# Minibinder variants against a STAS/SEC14 domain-containing protein

Target, a STAS/SEC14 domain-containing protein: MISSFTLADNIIGFIVDGPYDEGSVEKIQIEVNNKLEVYDKVSLYIEDTINADISLKAVIKSLPFKIKTGNRFDRVAVVTDRKWLQIVSTLEKLFFNAELRIFPTQQRLDAIQWISH

Starting minibinder: PSFFERAFSLLIYIVDNVDSNEDYEKALEKIEKAAIKAHKAGSEEERDRIMEDLLEELENSESPEIAKAAKEFRAQ

Predicted structure:
């Protein structure tokens, strides 16, 4: 289950609290693209919970979209305790221009403060 | 192809051909370290060397699935 929320007009958040697969990636991409029709750049907050069932394949296959759209992101906050996701996010920082930071779950308020700059 | 295009292709290949999360994580850590080195490298020759060292390390992995995937990736 993926819940979306708006932190501010150009900041969109997602909480993954269930299955996350290629269909989930597509839905996130649609919501991001909808925001980009209104705003030149968007900031993105993505958090997973202990209940998330995240497909590594889906995460890796989302990289072309992130690279293609990279100059349209302002800040990206990734909130996770999963080591492999932290590694994938570090690789994402190397592939595109957006400022990306990784936060452990206990620092989610710091992530929200940072993304809201 | 650049180091980063090769690293991305290697990542996808491993994800498609390795089922164990523990094996994924070990391989991903090695790719991450190589990518950080390649990002700081000053020449294509240095990036090529980093890729060769990465592939050799993965080919010698204690995980048979990772070692097989790395050998198959190189043979392409």
């Amino acid at each position: 289950m993926i819940s979306s929320f708006t932190l501010a007009d150009n900041i969109i958040g997602f909480i993954v609290d269930g299955p996350y697969d290629e269909g989930s990636v597509e839905k996130i991409q649609i919501e991001v693209n909808n925001k980009l029709e209104v705003y030149d750049k968007v900031s993105l907050y993505i958090e997973d919970t202990i209940n998330a069932d995240i497909s590594l394949k889906a995460v890796i296959k989302s990289l072309p979209f992130k690279i293609k759209t990279g100059n349209r992101f302002d800040r990206v906050a990734v909130v996770t305790d999963r080591k492999w996701l932290q590694i994938v996010s570090t690789l994402e920082k190397l592939f595109f221009n957006a400022e990306l930071r990784i936060f452990p779950t206990q620092q989610r308020l710091d992530a929200i403060q940072w993304i809201s700059h | 192809p650049s180091f980063f295009e090769r690293a991305f292709s290697l990542l996808i290949y491993i994800v498609d051909n390795v089922d164990s999360n523990e094996d994924y994580e070990k391989a991903l850590e090695k790719i991450e370290k190589a990518a950080i080195k390649a990002h700081k490298a000053g020449s294509e020759e240095e990036r090529d060397r980093i890729m060769e060292d990465l592939l050799e390390e993965l080919e010698n992995s204690e995980s048979p699935e990772i070692a097989k995937a790395a050998k198959e990736f190189r043979a392409q």

All structures here are modelled, and the effects on binding are predicted from them rather than measured.

## Round 1

Q: Is the binder mutation p.Glu29Leu expected to be affinity-enhancing or affinity-reducing?

A: It is expected to be neither, so the starting design remains the current lead. On the binder's second helix, Glu29 rests against target Ile87, and leucine does the same. Binder Ile12 also picks up target Ile60, but neither this contact nor the more hydrophobic side chain brings a clear benefit.

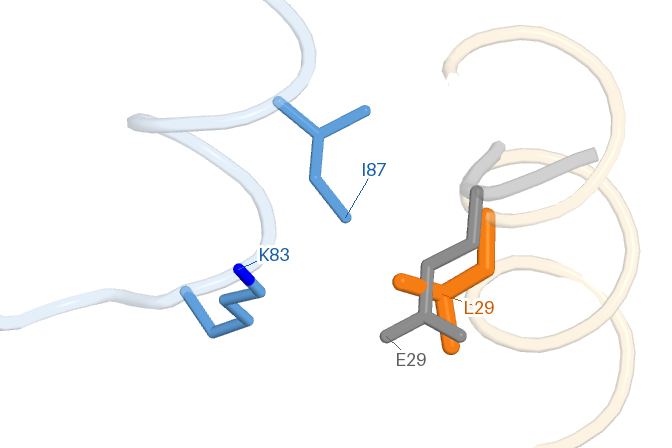
Close-up of p.Glu29Leu, with the old side chain in gray, the new one in orange and target Lys83 and Ile87 in blue. Here and below, any dashes link polar atoms that lie close in one sampled model; the text goes by what most predictions agree on, which may be fewer bonds.

## Round 2

Q: I only have budget for variants that improve binding. Does p.Leu11Gly qualify?

A: It doesn't; predicted binding goes down. Leu11, on the binder's first helix, lies against target Ile60, whereas the glycine variant cannot be placed reliably on the target. Removing the side chain probably costs that hydrophobic contact, and glycine may also loosen the helix.

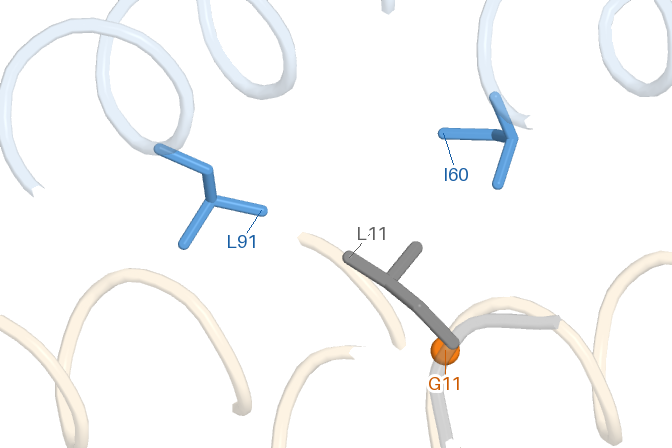
The p.Leu11Gly variant laid onto the earlier design's pose, with target Ile60 and Leu91.

## Round 3

Q: Does the p.Ala35Glu variant gain or lose affinity for the target?

A: It is predicted to lose affinity. Ala35, on the binder's second helix, only grazes target Leu91 and Leu94. The variant has no dependable bound model, but a longer, charged side chain is plausibly a poor neighbor for these leucines.

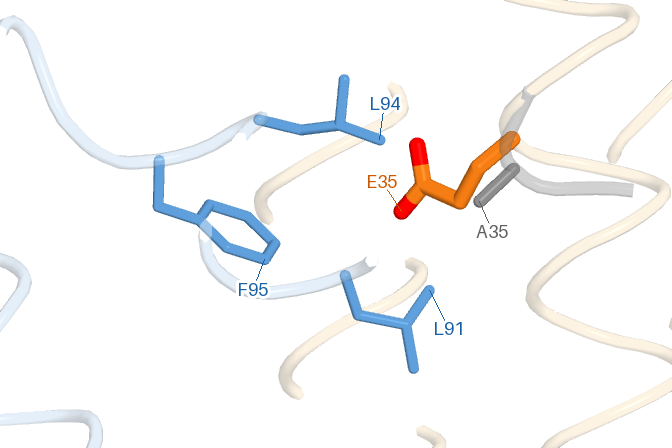
The p.Ala35Glu mutation beside target Leu91, Leu94 and Phe95.

## Round 4

Q: May I ask whether p.Glu32Trp is bad news for binding?

A: Yes, the prediction is bad news. Glu32, on the binder's second helix, contacts target Ile87 and Thr90. With tryptophan there, the binder's placement becomes uncertain, perhaps because the rigid rings cannot fit where a flexible glutamate does.

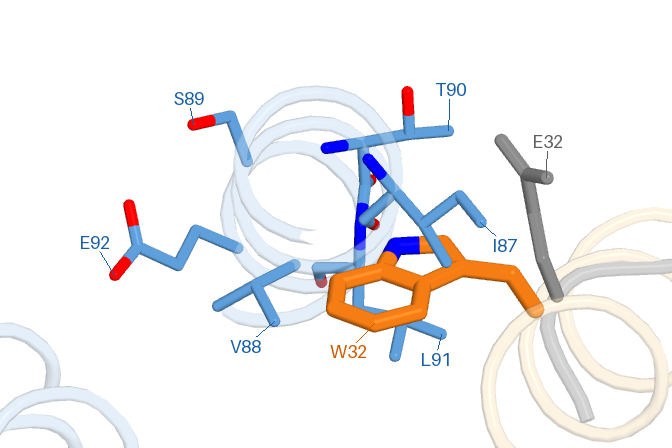
The p.Glu32Trp variant overlaid on the earlier design's pose, with target residues Ile87 through Glu92.

## Round 5

Q: What happens to binding of the target when the binder carries p.Leu11Tyr?

A: Binding is predicted to deteriorate sharply. Binder Leu11 meets target Ile60, and no trustworthy pose shows what tyrosine does instead. Since glycine also fares poorly, this site seems to need a medium-sized hydrophobic side chain, and tyrosine may be too bulky or too polar at its tip.

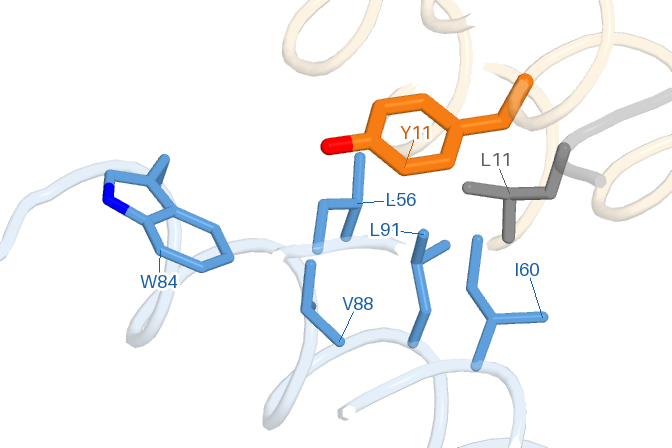
The p.Leu11Tyr mutation with target Leu56, Ile60, Trp84, Val88 and Leu91.

## Round 6

Q: Is p.Glu25Lys expected to enhance or reduce affinity?

A: It is expected to do neither, and it is not kept. On the binder's second helix, Glu25 brushes target Lys83, Trp84 and Ile87, while the new lysine settles against Trp84. That a charge reversal matters so little suggests that charge here is not decisive.

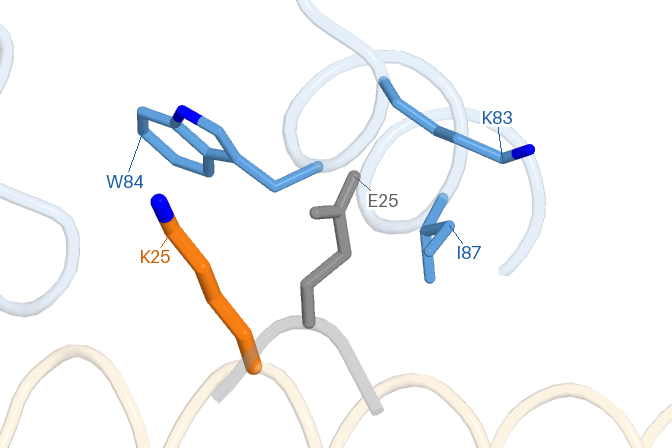
The p.Glu25Lys mutation near target Lys83, Trp84 and Ile87.

## Round 7

Q: If I can only pay for variants that bind better, does p.Leu28Val qualify?

A: It doesn't; computed binding goes down. Leu28 reaches from the binder's second helix to target Ile87, and the valine variant finds no convincing pose. Valine is still hydrophobic, but it may be too short, and it is less suited to a helix.

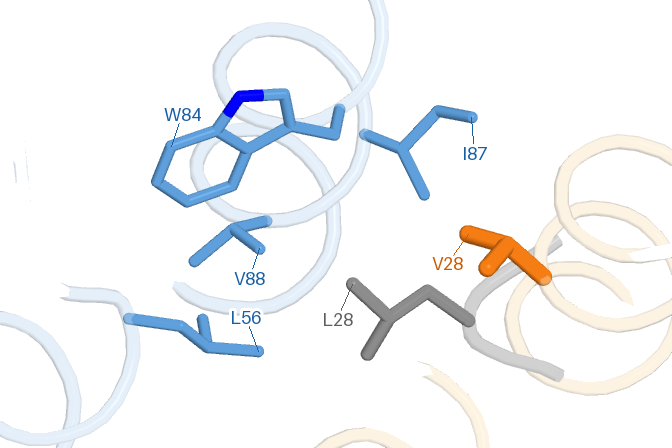
The p.Leu28Val mutation with target Leu56, Trp84, Ile87 and Val88.

## Round 8

Q: Does the binder gain or lose affinity with p.Ile36Glu?

A: It loses predicted affinity. Ile36, on the binder's second helix, makes only glancing contact with target Leu94, and the variant's pose is unresolved, so the contacts explain little. A charge may be unwelcome near that leucine, or the isoleucine may support the binder's own fold.

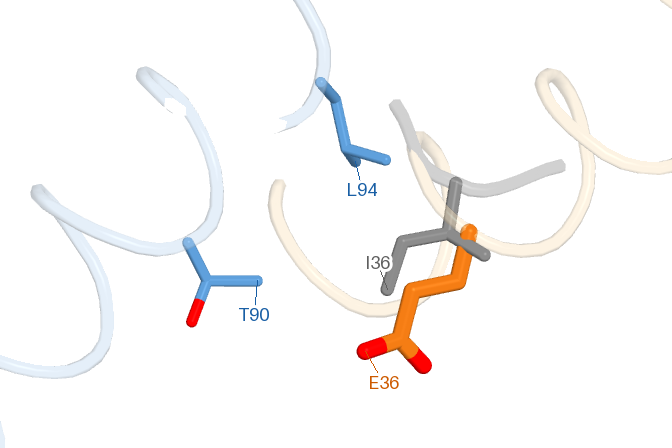
The p.Ile36Glu mutation beside target Thr90 and Leu94.

## Round 9

Q: Would you mind telling me whether p.Ile31Trp is bad news for binding?

A: Yes, it is expected to be bad news. Ile31, on the binder's second helix, just reaches target Leu91. The variant cannot be positioned with confidence, but so large a side chain could crowd either the interface or the binder's core.

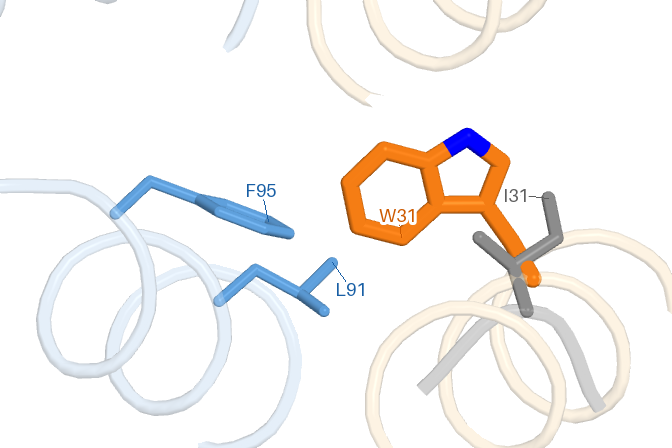
The p.Ile31Trp mutation next to target Leu91 and Phe95.

## Round 10

Q: What happens to binding when the binder carries p.Leu28Glu?

A: Modelled binding deteriorates. Binder Leu28 sits against target Ile87, while glutamate leaves the arrangement of the complex in doubt. Taken with the valine result, this suggests that both the reach and the nonpolar character of leucine matter.

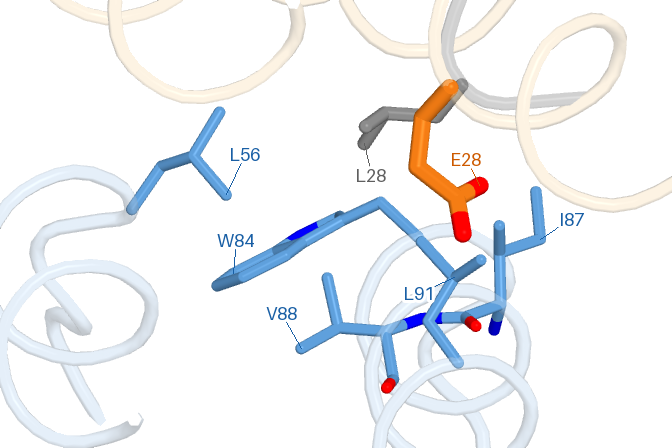
The p.Leu28Glu variant superimposed on the earlier design's pose, with target Leu56, Trp84, Ile87, Val88 and Leu91.

## Round 11

Q: Should we expect p.Ala35Trp to be affinity-enhancing or affinity-reducing?

A: It is expected to be reducing, and the starting design is still the current lead. Binder Ala35 lightly touches target Leu91 and Leu94, and tryptophan yields no reliable pose. With both a charged and an aromatic replacement doing worse, limited room is a likely common cause.

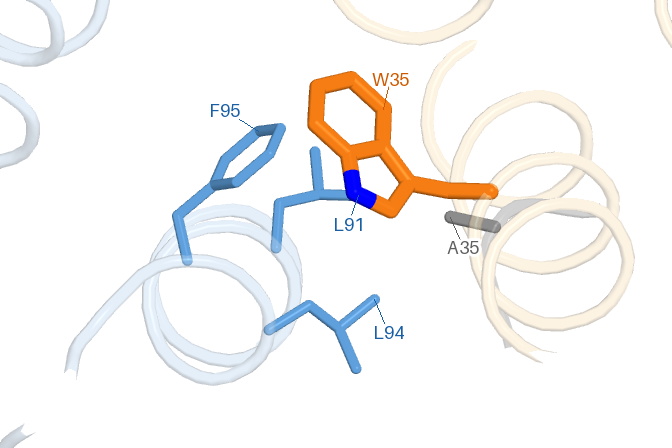
The p.Ala35Trp mutation with target Leu91, Leu94 and Phe95.

## Round 12

Q: My budget covers only variants that improve binding. Does p.Phe4Gln qualify?

A: It qualifies; predicted binding goes up greatly, and this variant becomes the current lead. Phe4, on the binder's first helix, leans on target Phe95. Glutamine keeps that contact and adds a hydrogen bond to the backbone of Phe95, which a phenylalanine side chain cannot offer. Elsewhere, binder Phe8 gains contact with target Ile67, and binder Asp16 forms a salt bridge with target Lys61. The benefit may therefore reflect better seating of the whole helix as well as the local bond.

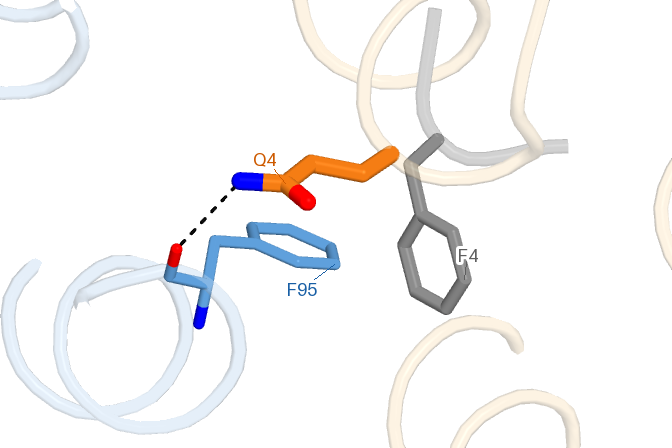
The p.Phe4Gln mutation beside target Phe95.

## Round 13

Q: Does the current lead gain or lose affinity when p.His39Trp is added?

A: Neither; predicted affinity is about the same, so the histidine stays. At position 39 of the binder, on its second helix, both side chains lie against target Leu94. The larger ring system seems to be tolerated but finds no new partner.

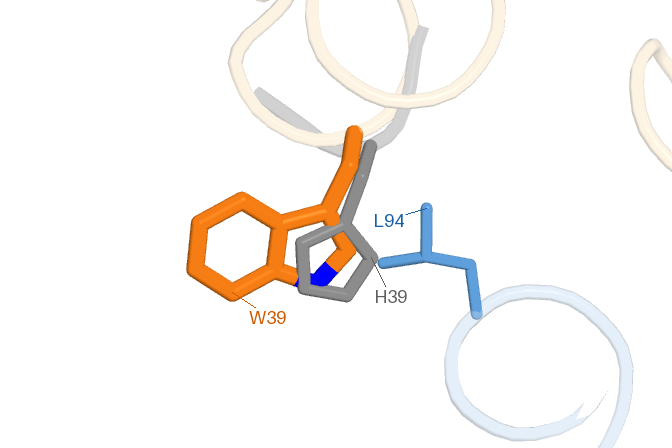
The p.His39Trp mutation next to target Leu94.

## Round 14

Q: May I ask whether p.Leu28Val is bad news for a binder that already carries Gln4?

A: Yes, it is very bad news for predicted binding, and Leu28 is retained. In the current lead, this leucine contacts target Val88 as well as Ile87, and valine again gives no credible pose. The penalty is larger than in round 7, possibly because the leucine now has more packing to lose.

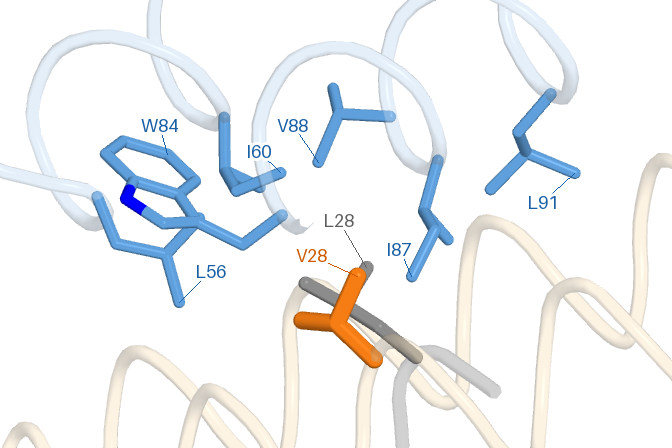
The p.Leu28Val mutation among target Leu56, Ile60, Trp84, Ile87, Val88 and Leu91.

## Round 15

Q: What happens to binding of the target when the current lead carries p.Tyr24Ile?

A: Binding is predicted to improve, and Ile24 joins Gln4 in the current lead. From the binder's second helix, tyrosine and isoleucine both contact target Leu56. The new contacts arise elsewhere: binder Phe8 reaches target Phe96, and binder Leu28 reaches target Ile60. A smaller aliphatic side chain may suit Leu56 while letting the surrounding surfaces fit more closely.

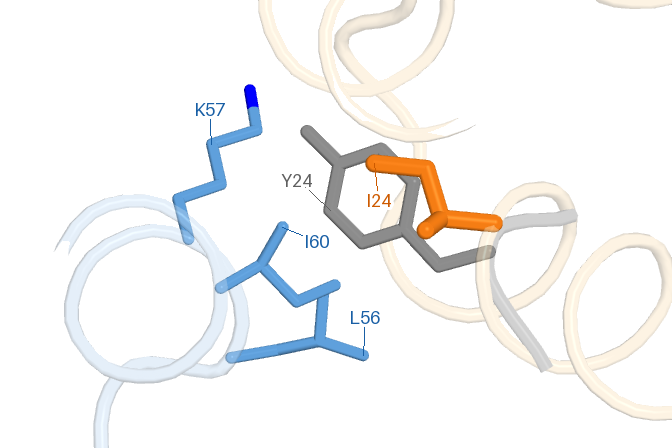
The p.Tyr24Ile mutation with target Leu56, Lys57 and Ile60.

## Round 16

Q: Is p.Phe8Ile expected to be affinity-enhancing or affinity-reducing?

A: It is expected to be enhancing, and it is kept. Phe8, on the binder's first helix, contacts target Leu63, Pro64, Ile67, Phe95 and Phe96, and isoleucine retains all but Phe96. Binder Ile12 now meets target Pro64 and binder Asp16 adds a salt bridge to target Lys57, although binder Leu28 loses target Ile60. The more compact side chain plausibly covers this hydrophobic patch while helping the rest of the helix engage.

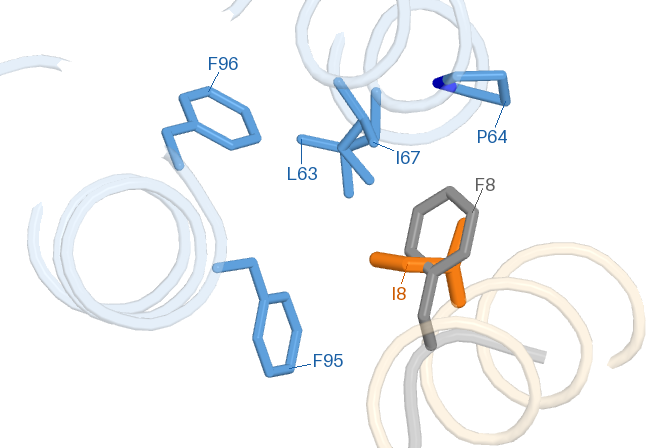
The p.Phe8Ile mutation with target Leu63, Pro64, Ile67, Phe95 and Phe96.

## The resulting design

The best design overall carries p.Phe4Gln + p.Phe8Ile + p.Tyr24Ile. It is predicted to bind far better than the start, and its interface is modelled with confidence.

Its sequence: PSFQERAISLLIYIVDNVDSNEDIEKALEKIEKAAIKAHKAGSEEERDRIMEDLLEELENSESPEIAKAAKEFRAQ

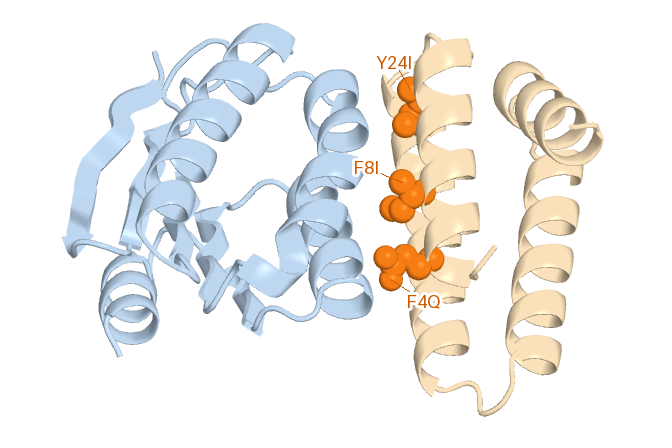
The whole final complex, with the target in pale blue, the binder in pale orange and the side chains that differ from the start as orange spheres.

## What this target wants from a binder

The predictions favor moderately sized side chains against the target's largely hydrophobic helices. On the binder's first helix, Ile8 covers target Leu63, Pro64, Ile67 and Phe95, while Leu11, Ile12 and Val15 extend the aliphatic surface over target Ile60 and Pro64. Polar residues flank this strip: acidic Asp16 pairs with target Lys57 and Lys61, and Gln4 rests on target Phe95, although its hydrogen bond is not seen in the final model.

On the second helix, the predictions favor Ile24 against target Leu56, Leu28 against target Trp84, Ile87 and Val88, and the small Ala35 against target Phe95. Binder Glu32 meets target Ile87 and Thr90, and binder His39 meets target Leu94.

The mutations tried at binder positions 25, 29 and 39 make little predicted difference. The predictions argue against aromatic bulk at positions 4, 8, 11, 24, 31, 32 and 35, against glutamate at 28, 35 and 36, and against shortening Leu11 or Leu28.